A tryptophan in a loop of the actinomycete ethyl tert-butyl ether degradation protein EthD was the landmark of this binding site, which also included a neighboring helix and several other loop residues. The binder was an 81-residue minibinder with three helices.

Target sequence: MADKFIQIVFSNPLDGKDDEFNDWYDNVHIPDLLSIPGMLSAQRYNLKDAQIYHAEGSTAPAHRYAVIYEMEGDVNAILGKIQEGVAAGQITMADCLDMSSWQLSFWTARSSEVNA

Starting binder sequence: PSPKEALEEHKKFLDENLPDILREMAKENGLEFTSESDEYIGEFMKKHRKKLLKFMKKKFGKKALGLMFLIMLRLHDIINQ

Backbone model:
């Protein structure tokens, strides 16, 4: 079986740049990333307008946007192809992205999906 | 150049120039830059990343975005852990 996993990216636009950020993300960035072999799907999320809870020893969420990518194969090879694409100008980075605050992590399934 | 060649050129540029870039940014912002050790540079960039991004955009224009992406991956490079 192929090893599938996910990447979760939390990010923010620069102040006042939400529309430009979302347009770039939806129409340029995600298509660019999905062209890389091993990138299977992407779904973007907004922070929901709801009461936010966190334990006293932790902090409130710092990000308004997230994306979950499904991936398979060698994560290091995929990251290498992303780096190559950025350096060559084939994956366009946008100046509306707050480069000081994004967070990226990779996750493997702990279990099969459990349904209600 | 190929995407692989472009990446190597960017990495070489950062290897040769990152401490000088940080020193220049520090001078412009009235900050102390006192070491070129990897640990010090990492903490310095983490602490001042907004000022660094602003400086990089001024100095390198559109190329700053790709360079900053590669710098941030260098800080969090899973391959080198």
């Amino acid at each position: 079986m192929a090893d599938k996993f996910i990447q979760i990216v939390f990010s923010n636009p620069l102040d006042g740049k939400d529309d430009e950020f979302n347009d770039w993300y939806d129409n340029v960035h995600i298509p660019d990333l999905l062209s890389i072999p091993g990138m299977l799907s992407a779904q973007r999320y907004n922070l929901k307008d709801a009461q936010i809870y966190h334990a006293e020893g932790s902090t409130a969420p710092a990000h308004r946007y997230a994306v979950i990518y499904e991936m398979e194969g060698d994560v290091n090879a995929i990251l290498g192809k992303i780096q190559e694409g950025v350096a060559a100008g084939q994956i366009t980075m946008a100046d509306c992205l707050d480069m000081s605050s994004w967070q990226l992590s990779f996750w493997t399934a702990r279990s099969s999906e459990v349904n209600a | 150049p190929s995407p692989k060649e472009a990446l190597e050129e960017h990495k070489k540029f950062l290897d040769e120039n990152l401490p000088d870039i940080l020193r220049e940014m520090a001078k412009e912002n009235g900050l102390e830059f006192t070491s070129e050790s990897d640990e010090y540079i990492g903490e310095f960039m983490k602490k001042h990343r907004k000022k660094l991004l602003k400086f990089m955009k001024k100095k390198f224009g559109k190329k700053a975005l790709g360079l900053m992406f590669l710098i941030m991956l260098r800080l969090h490079d899973i391959i080198n852990q």

At the start, binder helix 1 lay against target Gln83, Glu84, Ala87 and Ala88, and helix 2 met target Met99 and Ser100. Helix 3 touched both the target's helix and its loop, including that tryptophan, Trp102. All structures and outcomes here were computed rather than measured. Each variant was made from the running best and compared with it, and its substitutions were carried forward only if it ranked better.

## Variant 1: Leu70Phe

Leu70Phe replaced a helix 3 leucine that rested on target Gln83. The substitution pushed predicted binding upward and was carried forward. Phe70 also reached target Val86 and Ala87, although binder Leu7 lost touch with the latter. The larger ring probably covered more of this nonpolar patch.

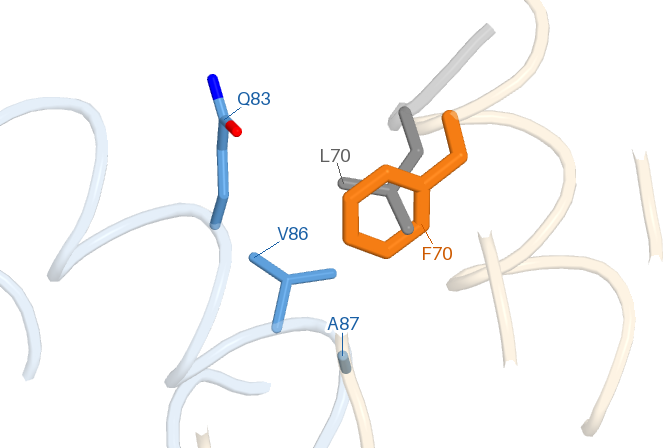
Leu70Phe is shown with the old side chain in gray, the new one in orange, and target Gln83, Val86 and Ala87 in blue. Here and below, any dashes link polar atoms that lie close in one sampled model; the text follows the consensus of the predictions, so the two can differ.

## Variant 2: Phe69Tyr

Phe69Tyr added a hydroxyl to the ring nestled among target Gln83, Val86, Met93 and Trp102. The variant's predicted binding paralleled that of the running best, so it was not kept. Tyr69 lost target Met93 but held the other three, suggesting that either ring could fill the space.

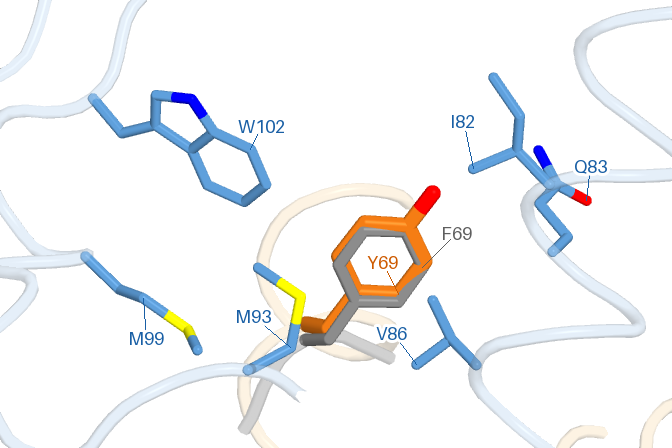
Phe69Tyr is shown among target Gln83, Val86, Met93 and Trp102.

## Variant 3: Lys57Gln and Phe69Met

Lys57Gln changed a helix 2 lysine that hydrogen-bonded to the backbone of target Asp95, and Phe69Met replaced the ring beside target Trp102. In the model, this variant performed far worse than the running best. Gln57 bonded instead to the backbone of target Leu97 and Met99, while Met69 missed target Met93 and Trp102. Losing the ring was a plausible cause, though neither substitution was tested alone.

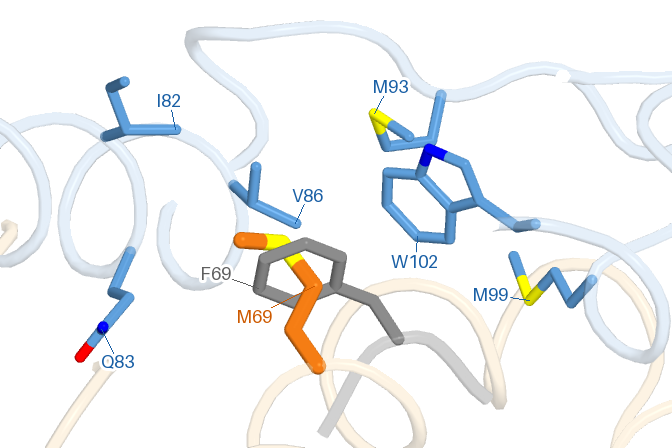
Phe69Met is shown with target Gln83, Val86, Met93 and Trp102.

## Variant 4: Leu53Asn and Phe69Asn

Leu53Asn altered a leucine lying against target Met99 and Ser100, and Phe69Asn put a small amide where the ring met target Val86, Met93 and Trp102. The pair pushed predicted binding sharply downward. No reliable bound arrangement emerged, so new contacts could not be assigned. Two polar replacements presumably removed too much hydrophobic surface.

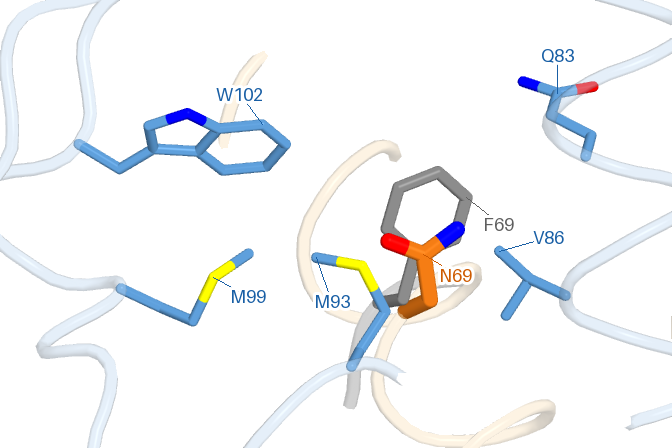
Phe69Asn is shown with target Val86, Met93, Met99 and Trp102.

## Variant 5: Gly66Ala and Phe69Tyr

Gly66Ala added a methyl group where helix 3 grazed target Val86, and Phe69Tyr again modified the ring beside target Met93 and Trp102. This variant outperformed the running best in predicted binding, and both substitutions were kept. Each position retained its partners, so contacts did not explain the gain. Since Phe69Tyr alone had been neutral, Ala66 probably made the difference, perhaps because alanine stabilizes a helix better than glycine.

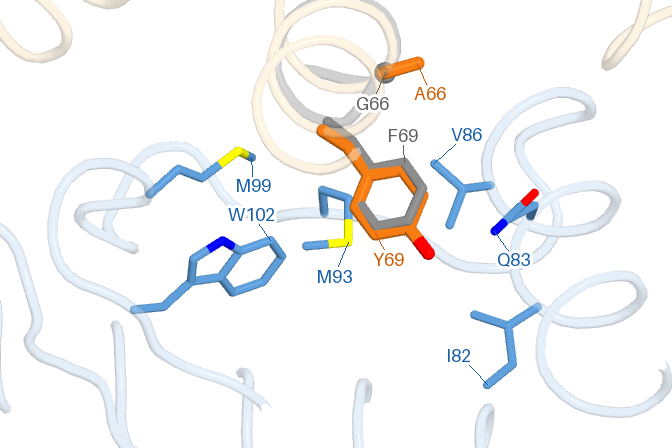
Gly66Ala and Phe69Tyr are shown with target Gln83, Val86, Met93 and Trp102.

## Variant 6: Ala6Phe and Arg49Asn

Ala6Phe enlarged a helix 1 residue facing target Ala87 and Ala88, while Arg49Asn shortened a helix 2 residue hydrogen-bonded to the backbone of target Ser100. The variant was predicted to perform far worse than the running best. Phe6 touched target Gln83, Glu84 and Ala87, and Asn49 stayed against target Ser100 without the hydrogen bond. Crowding under helix 1, the missing bond, or both could have been responsible.

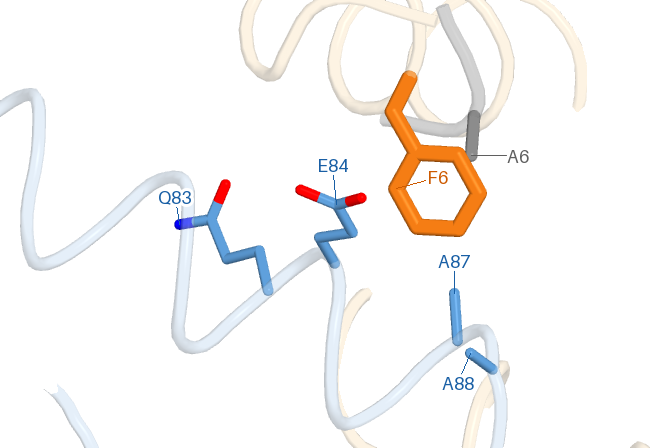
Ala6Phe is shown with target Gln83, Glu84, Ala87 and Ala88, the old binder overlaid on the new pose.

## Variant 7: Ala66Tyr and Tyr69Asn

Ala66Tyr put a large ring where alanine had brushed target Val86, and Tyr69Asn removed the ring touching target Met93 and Trp102. Together they drove computed binding steeply downward, and the binder could not be placed with confidence. Both variants carrying Asn69 had now behaved this way, although bulk at position 66 may also have interfered.

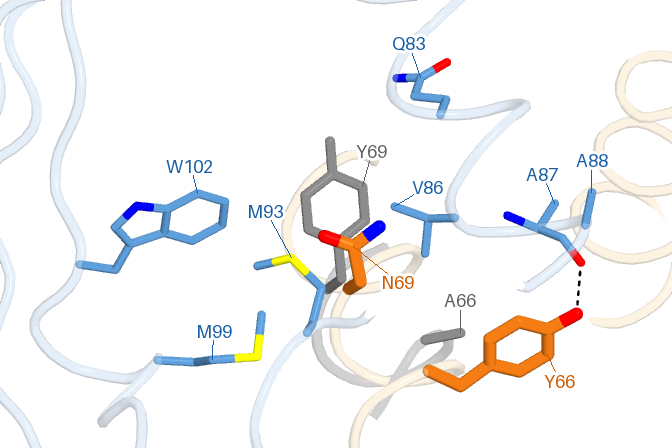
Ala66Tyr and Tyr69Asn are shown with target Val86, Ala87, Met93 and Trp102.

## Variant 8: Leu7Pro and Tyr69Phe

Leu7Pro replaced a helix 1 leucine resting on target Gln83 and Glu84, and Tyr69Phe took the hydroxyl off the ring beside target Trp102. The variant's predicted binding fell far short of the running best. Phe69 kept the same partners and Pro7 added target Ala87, but binder Pro3 and Ala6 both lost target Ala88. Proline lacks the backbone hydrogen that a helix needs for bonding, so a distorted helix 1 was the likelier cause.

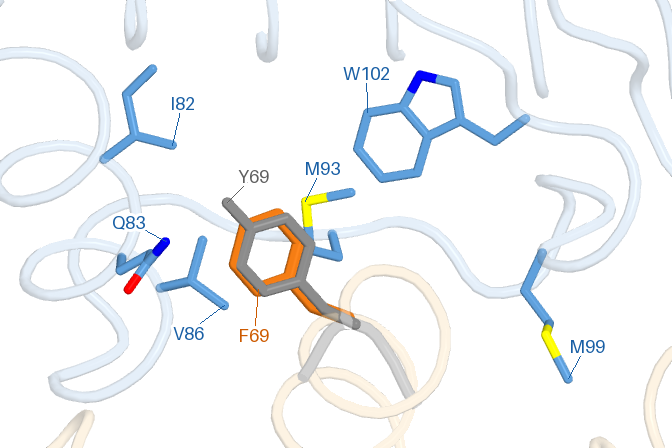
Tyr69Phe is shown among target Gln83, Val86, Met93 and Trp102.

## Variant 9: Tyr69Phe and Phe70Ser

Tyr69Phe, beside target Trp102, now came with Phe70Ser, which removed the ring covering target Gln83 and Ala87. Against the target, the modelled variant performed far worse than the running best. Phe69 added target Ile82 and Met99, but Ser70 made no lasting contact. A small polar residue at position 70 probably left the target's helix poorly covered.

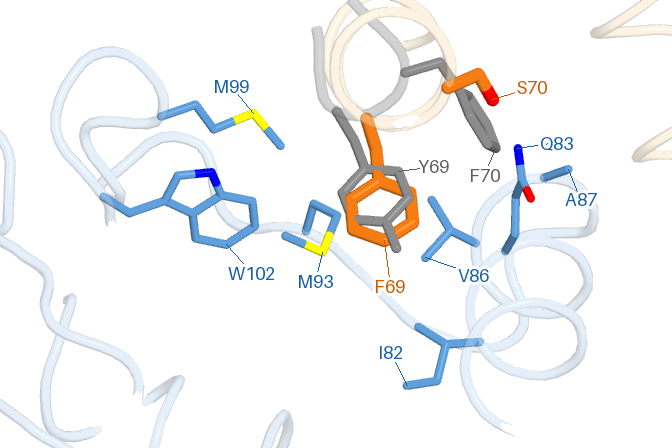
Tyr69Phe and Phe70Ser are shown with target Ile82, Gln83, Ala87, Met99 and Trp102.

## Variant 10: His10Tyr and Met72Ile

His10Tyr changed a residue touching target Ala87, and Met72Ile changed one spanning target Met99, Ser100 and Trp102. Basically, the pair moved predicted binding nowhere, and neither was kept. Tyr10 still met target Ala87, while Ile72 retained only target Trp102. Both positions seemed tolerant of these replacements, unless opposing effects cancelled.

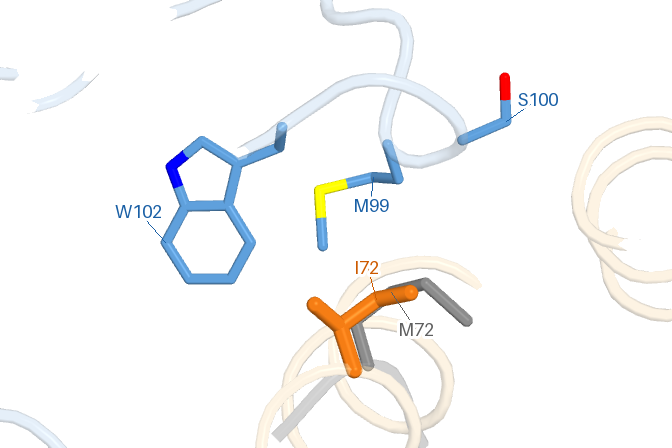
Met72Ile is shown beside target Met99, Ser100 and Trp102.

## Variant 11: Tyr69Phe and His76Gln

Tyr69Phe, beside target Met93, was paired with His76Gln, at a helix 3 position that skimmed target Trp102, Gln103 and Leu104. The variant's computed binding paralleled that of the running best, which stayed in place. Phe69 kept the same partners, and Gln76 hydrogen-bonded to the backbone of target Trp102. This strengthened the inference that Pro7 and Ser70 had caused the losses in variants 8 and 9.

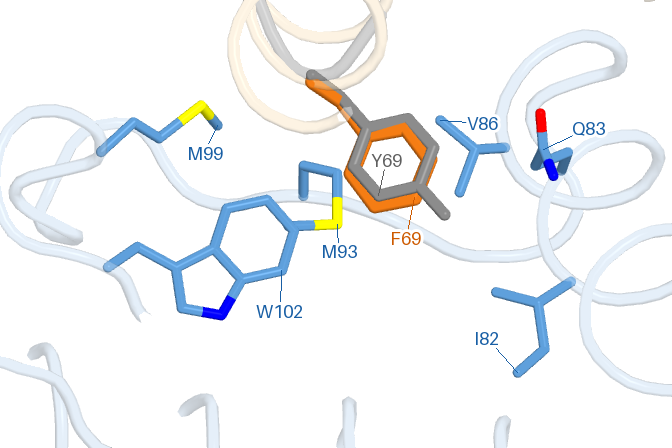
Tyr69Phe is shown with target Gln83, Val86, Met93 and Trp102.

## Variant 12: Lys4Arg and Leu73Ala

Lys4Arg exchanged one basic residue for another beside target Glu84, and Leu73Ala trimmed a side chain lying on target Gln83. The variant was predicted to perform on par with the running best and was set aside. Arg4 formed a salt bridge with target Glu84 but approached the like charge of target Lys81, while Ala73 had no consistent partner. Gains and losses may have balanced.

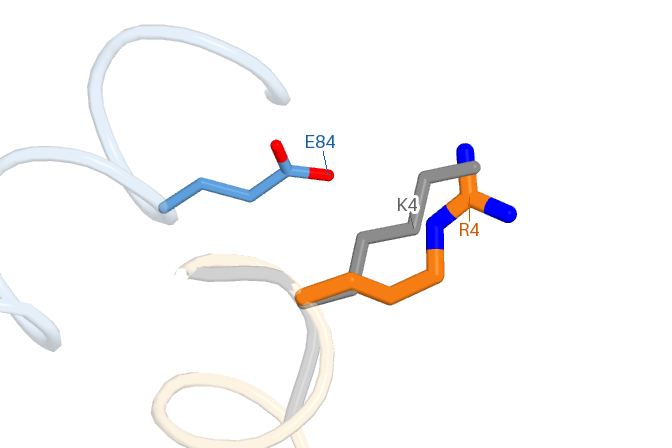
Lys4Arg is shown beside target Glu84.

## Variant 13: Met72Ser and Leu73Tyr

Met72Ser shortened the residue lying across target Met99, Ser100 and Trp102, and Leu73Tyr enlarged its neighbor on target Gln83. These substitutions pushed predicted binding downward. Ser72 touched target Trp102 and hydrogen-bonded to the backbone of target Met99, while Tyr73 switched to target Leu79. The new bond may not have repaid the lost methionine packing, or the tyrosine may have fitted poorly.

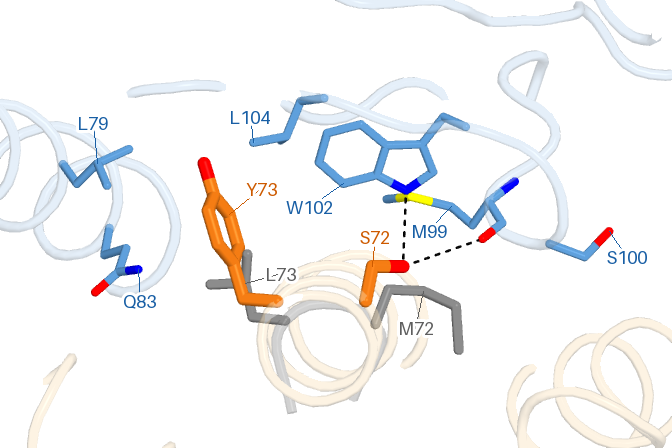
Met72Ser and Leu73Tyr are shown with target Leu79, Gln83, Met99 and Trp102.

## Variant 14: Pro3Ala

Pro3Ala altered the start of helix 1, where proline met target Glu84 and Ala88. The variant matched the running best in predicted binding and was not carried forward. Ala3 kept only target Glu84, suggesting that the proline's other contact contributed little.

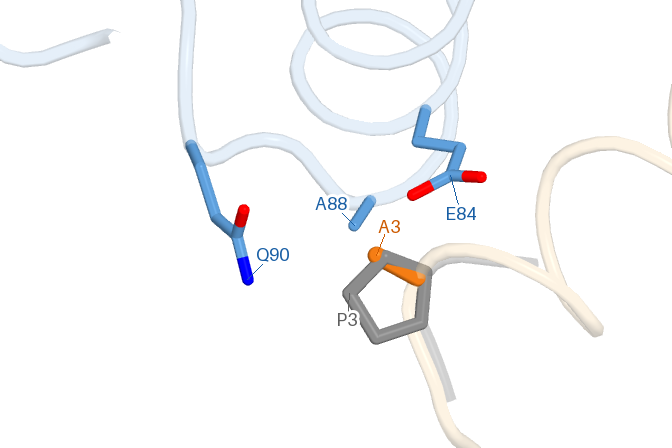
Pro3Ala is shown with target Glu84, Ala88 and Gln90.

## Variant 15: Lys50Tyr

Lys50Tyr replaced a helix 2 lysine that only just reached target Ser100. In the model, the variant performed on par with the running best, so Lys50 remained. Tyr50 lay against target Leu14 and hydrogen-bonded to the backbone of target Asp15, while binder Arg49 gained target Asp98. The contacts did not reveal why these additions brought no benefit.

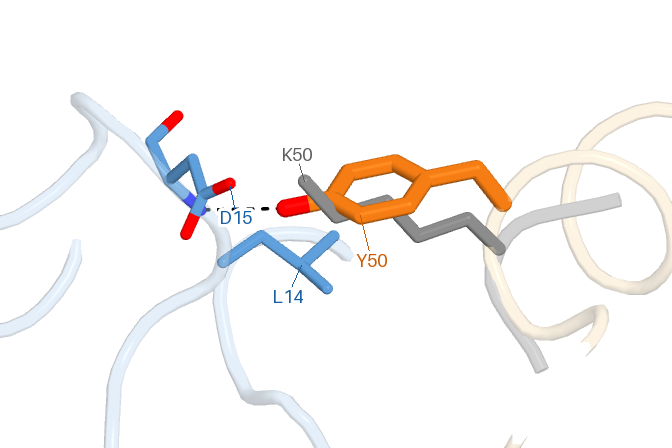
Lys50Tyr is shown with target Leu14 and Asp15, the old binder overlaid on the new pose.

## Variant 16: Arg49Tyr and Phe70Leu

Arg49Tyr replaced the arginine bonded to the backbone of target Ser100, and Phe70Leu put leucine back where the ring touched target Gln83 and Ala87. The pair pushed predicted binding strongly upward, and both were carried forward.

Tyr49 settled against target Leu14, Asp98, Met99 and Ser100 and hydrogen-bonded to the backbone of target Leu97 and Met99. Leu70 held only target Gln83, while binder Leu7 regained target Ala87. Neither substitution was isolated here, but leucine had earlier ranked below phenylalanine at position 70, making Tyr49 the likelier source. Its ring could cover the loop while its hydroxyl engaged the backbone.

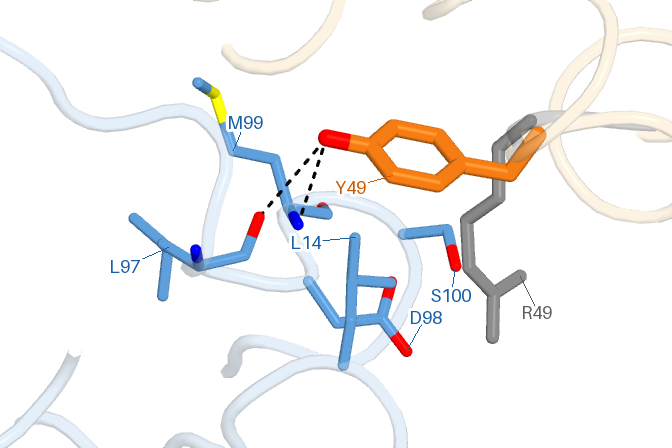
Arg49Tyr is shown with target Leu14, Leu97, Asp98, Met99 and Ser100, the old binder overlaid on the new pose.

## Variant 17: Tyr49Glu and Ile79Val

Tyr49Glu placed an acid where tyrosine joined target Leu14 and the loop around target Met99, and Ile79Val shortened a binder residue in faint contact with target Ser100. In predicted binding, the variant underperformed the running best by a wide margin. Glu49 touched only target Ser100, without the backbone bonds, and Val79 had no stable partner. Losing the tyrosine probably dominated, and a negative charge may have been unwelcome near target Asp98.

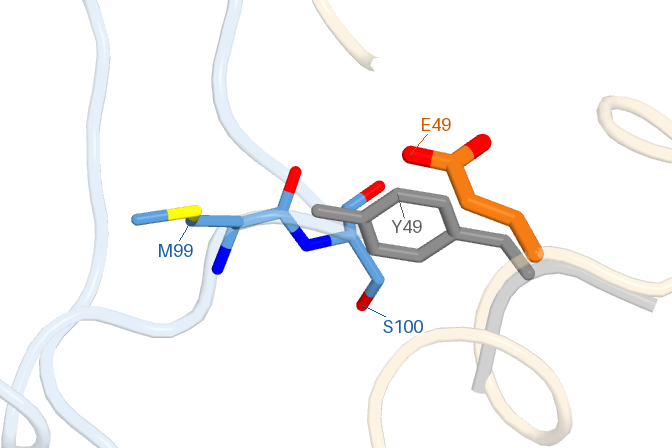
Tyr49Glu is shown with target Met99 and Ser100, the old binder overlaid on the new pose.

## Variant 18: Pro3Val and Tyr49His

Pro3Val changed the residue on target Glu84 and Ala88, and Tyr49His put a smaller ring where tyrosine bonded to target Leu97 and Met99. The variant was predicted to perform far worse than the running best. Val3 kept both partners, whereas His49 touched only target Met99 and Ser100 and lost the backbone bonds. Since position 3 had tolerated alanine, histidine's shorter reach was the more probable explanation.

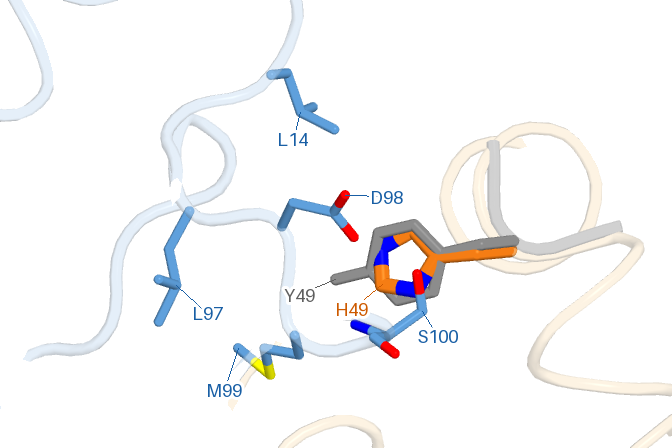
Tyr49His is shown with target Leu14, Leu97, Asp98, Met99 and Ser100.

## The best design and what the predictions favored

Variant 16 was the best overall, differing from the start by Arg49Tyr, Gly66Ala and Phe69Tyr. Its predicted binding ranked far above that of the start, and its interface was modelled with confidence.

Final binder sequence: PSPKEALEEHKKFLDENLPDILREMAKENGLEFTSESDEYIGEFMKKHYKKLLKFMKKKFGKKALALMYLIMLRLHDIINQ

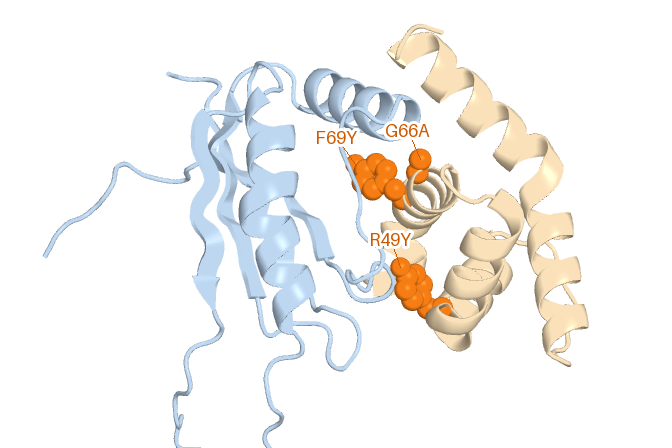
The final complex is shown with the target in pale blue, the binder in pale orange, and side chains that differ from the start as orange spheres.

The predictions favored two aromatic anchors on the binder. Position 49 did best with tyrosine, which combined packing near target Leu14 with hydrogen bonds to the backbone of target Leu97 and Met99. Position 69 accepted phenylalanine or tyrosine against target Gln83, Val86, Met93 and Trp102. Nearby, alanine was preferred to glycine at binder position 66, and position 70 called for a large hydrophobic residue. Phenylalanine beat leucine there in the only direct comparison, but was never tried alongside Tyr49.

Binder positions 3, 4, 10, 50 and 76 appeared more permissive, and new polar contacts there brought no clear predicted gain. The features to avoid, inferred from paired substitutions, were shorter polar residues at 49, nonaromatic residues at 69, serine at 70 and proline at 7. More tentatively, the predictions favored keeping binder positions 6 and 66 small and position 72 hydrophobic.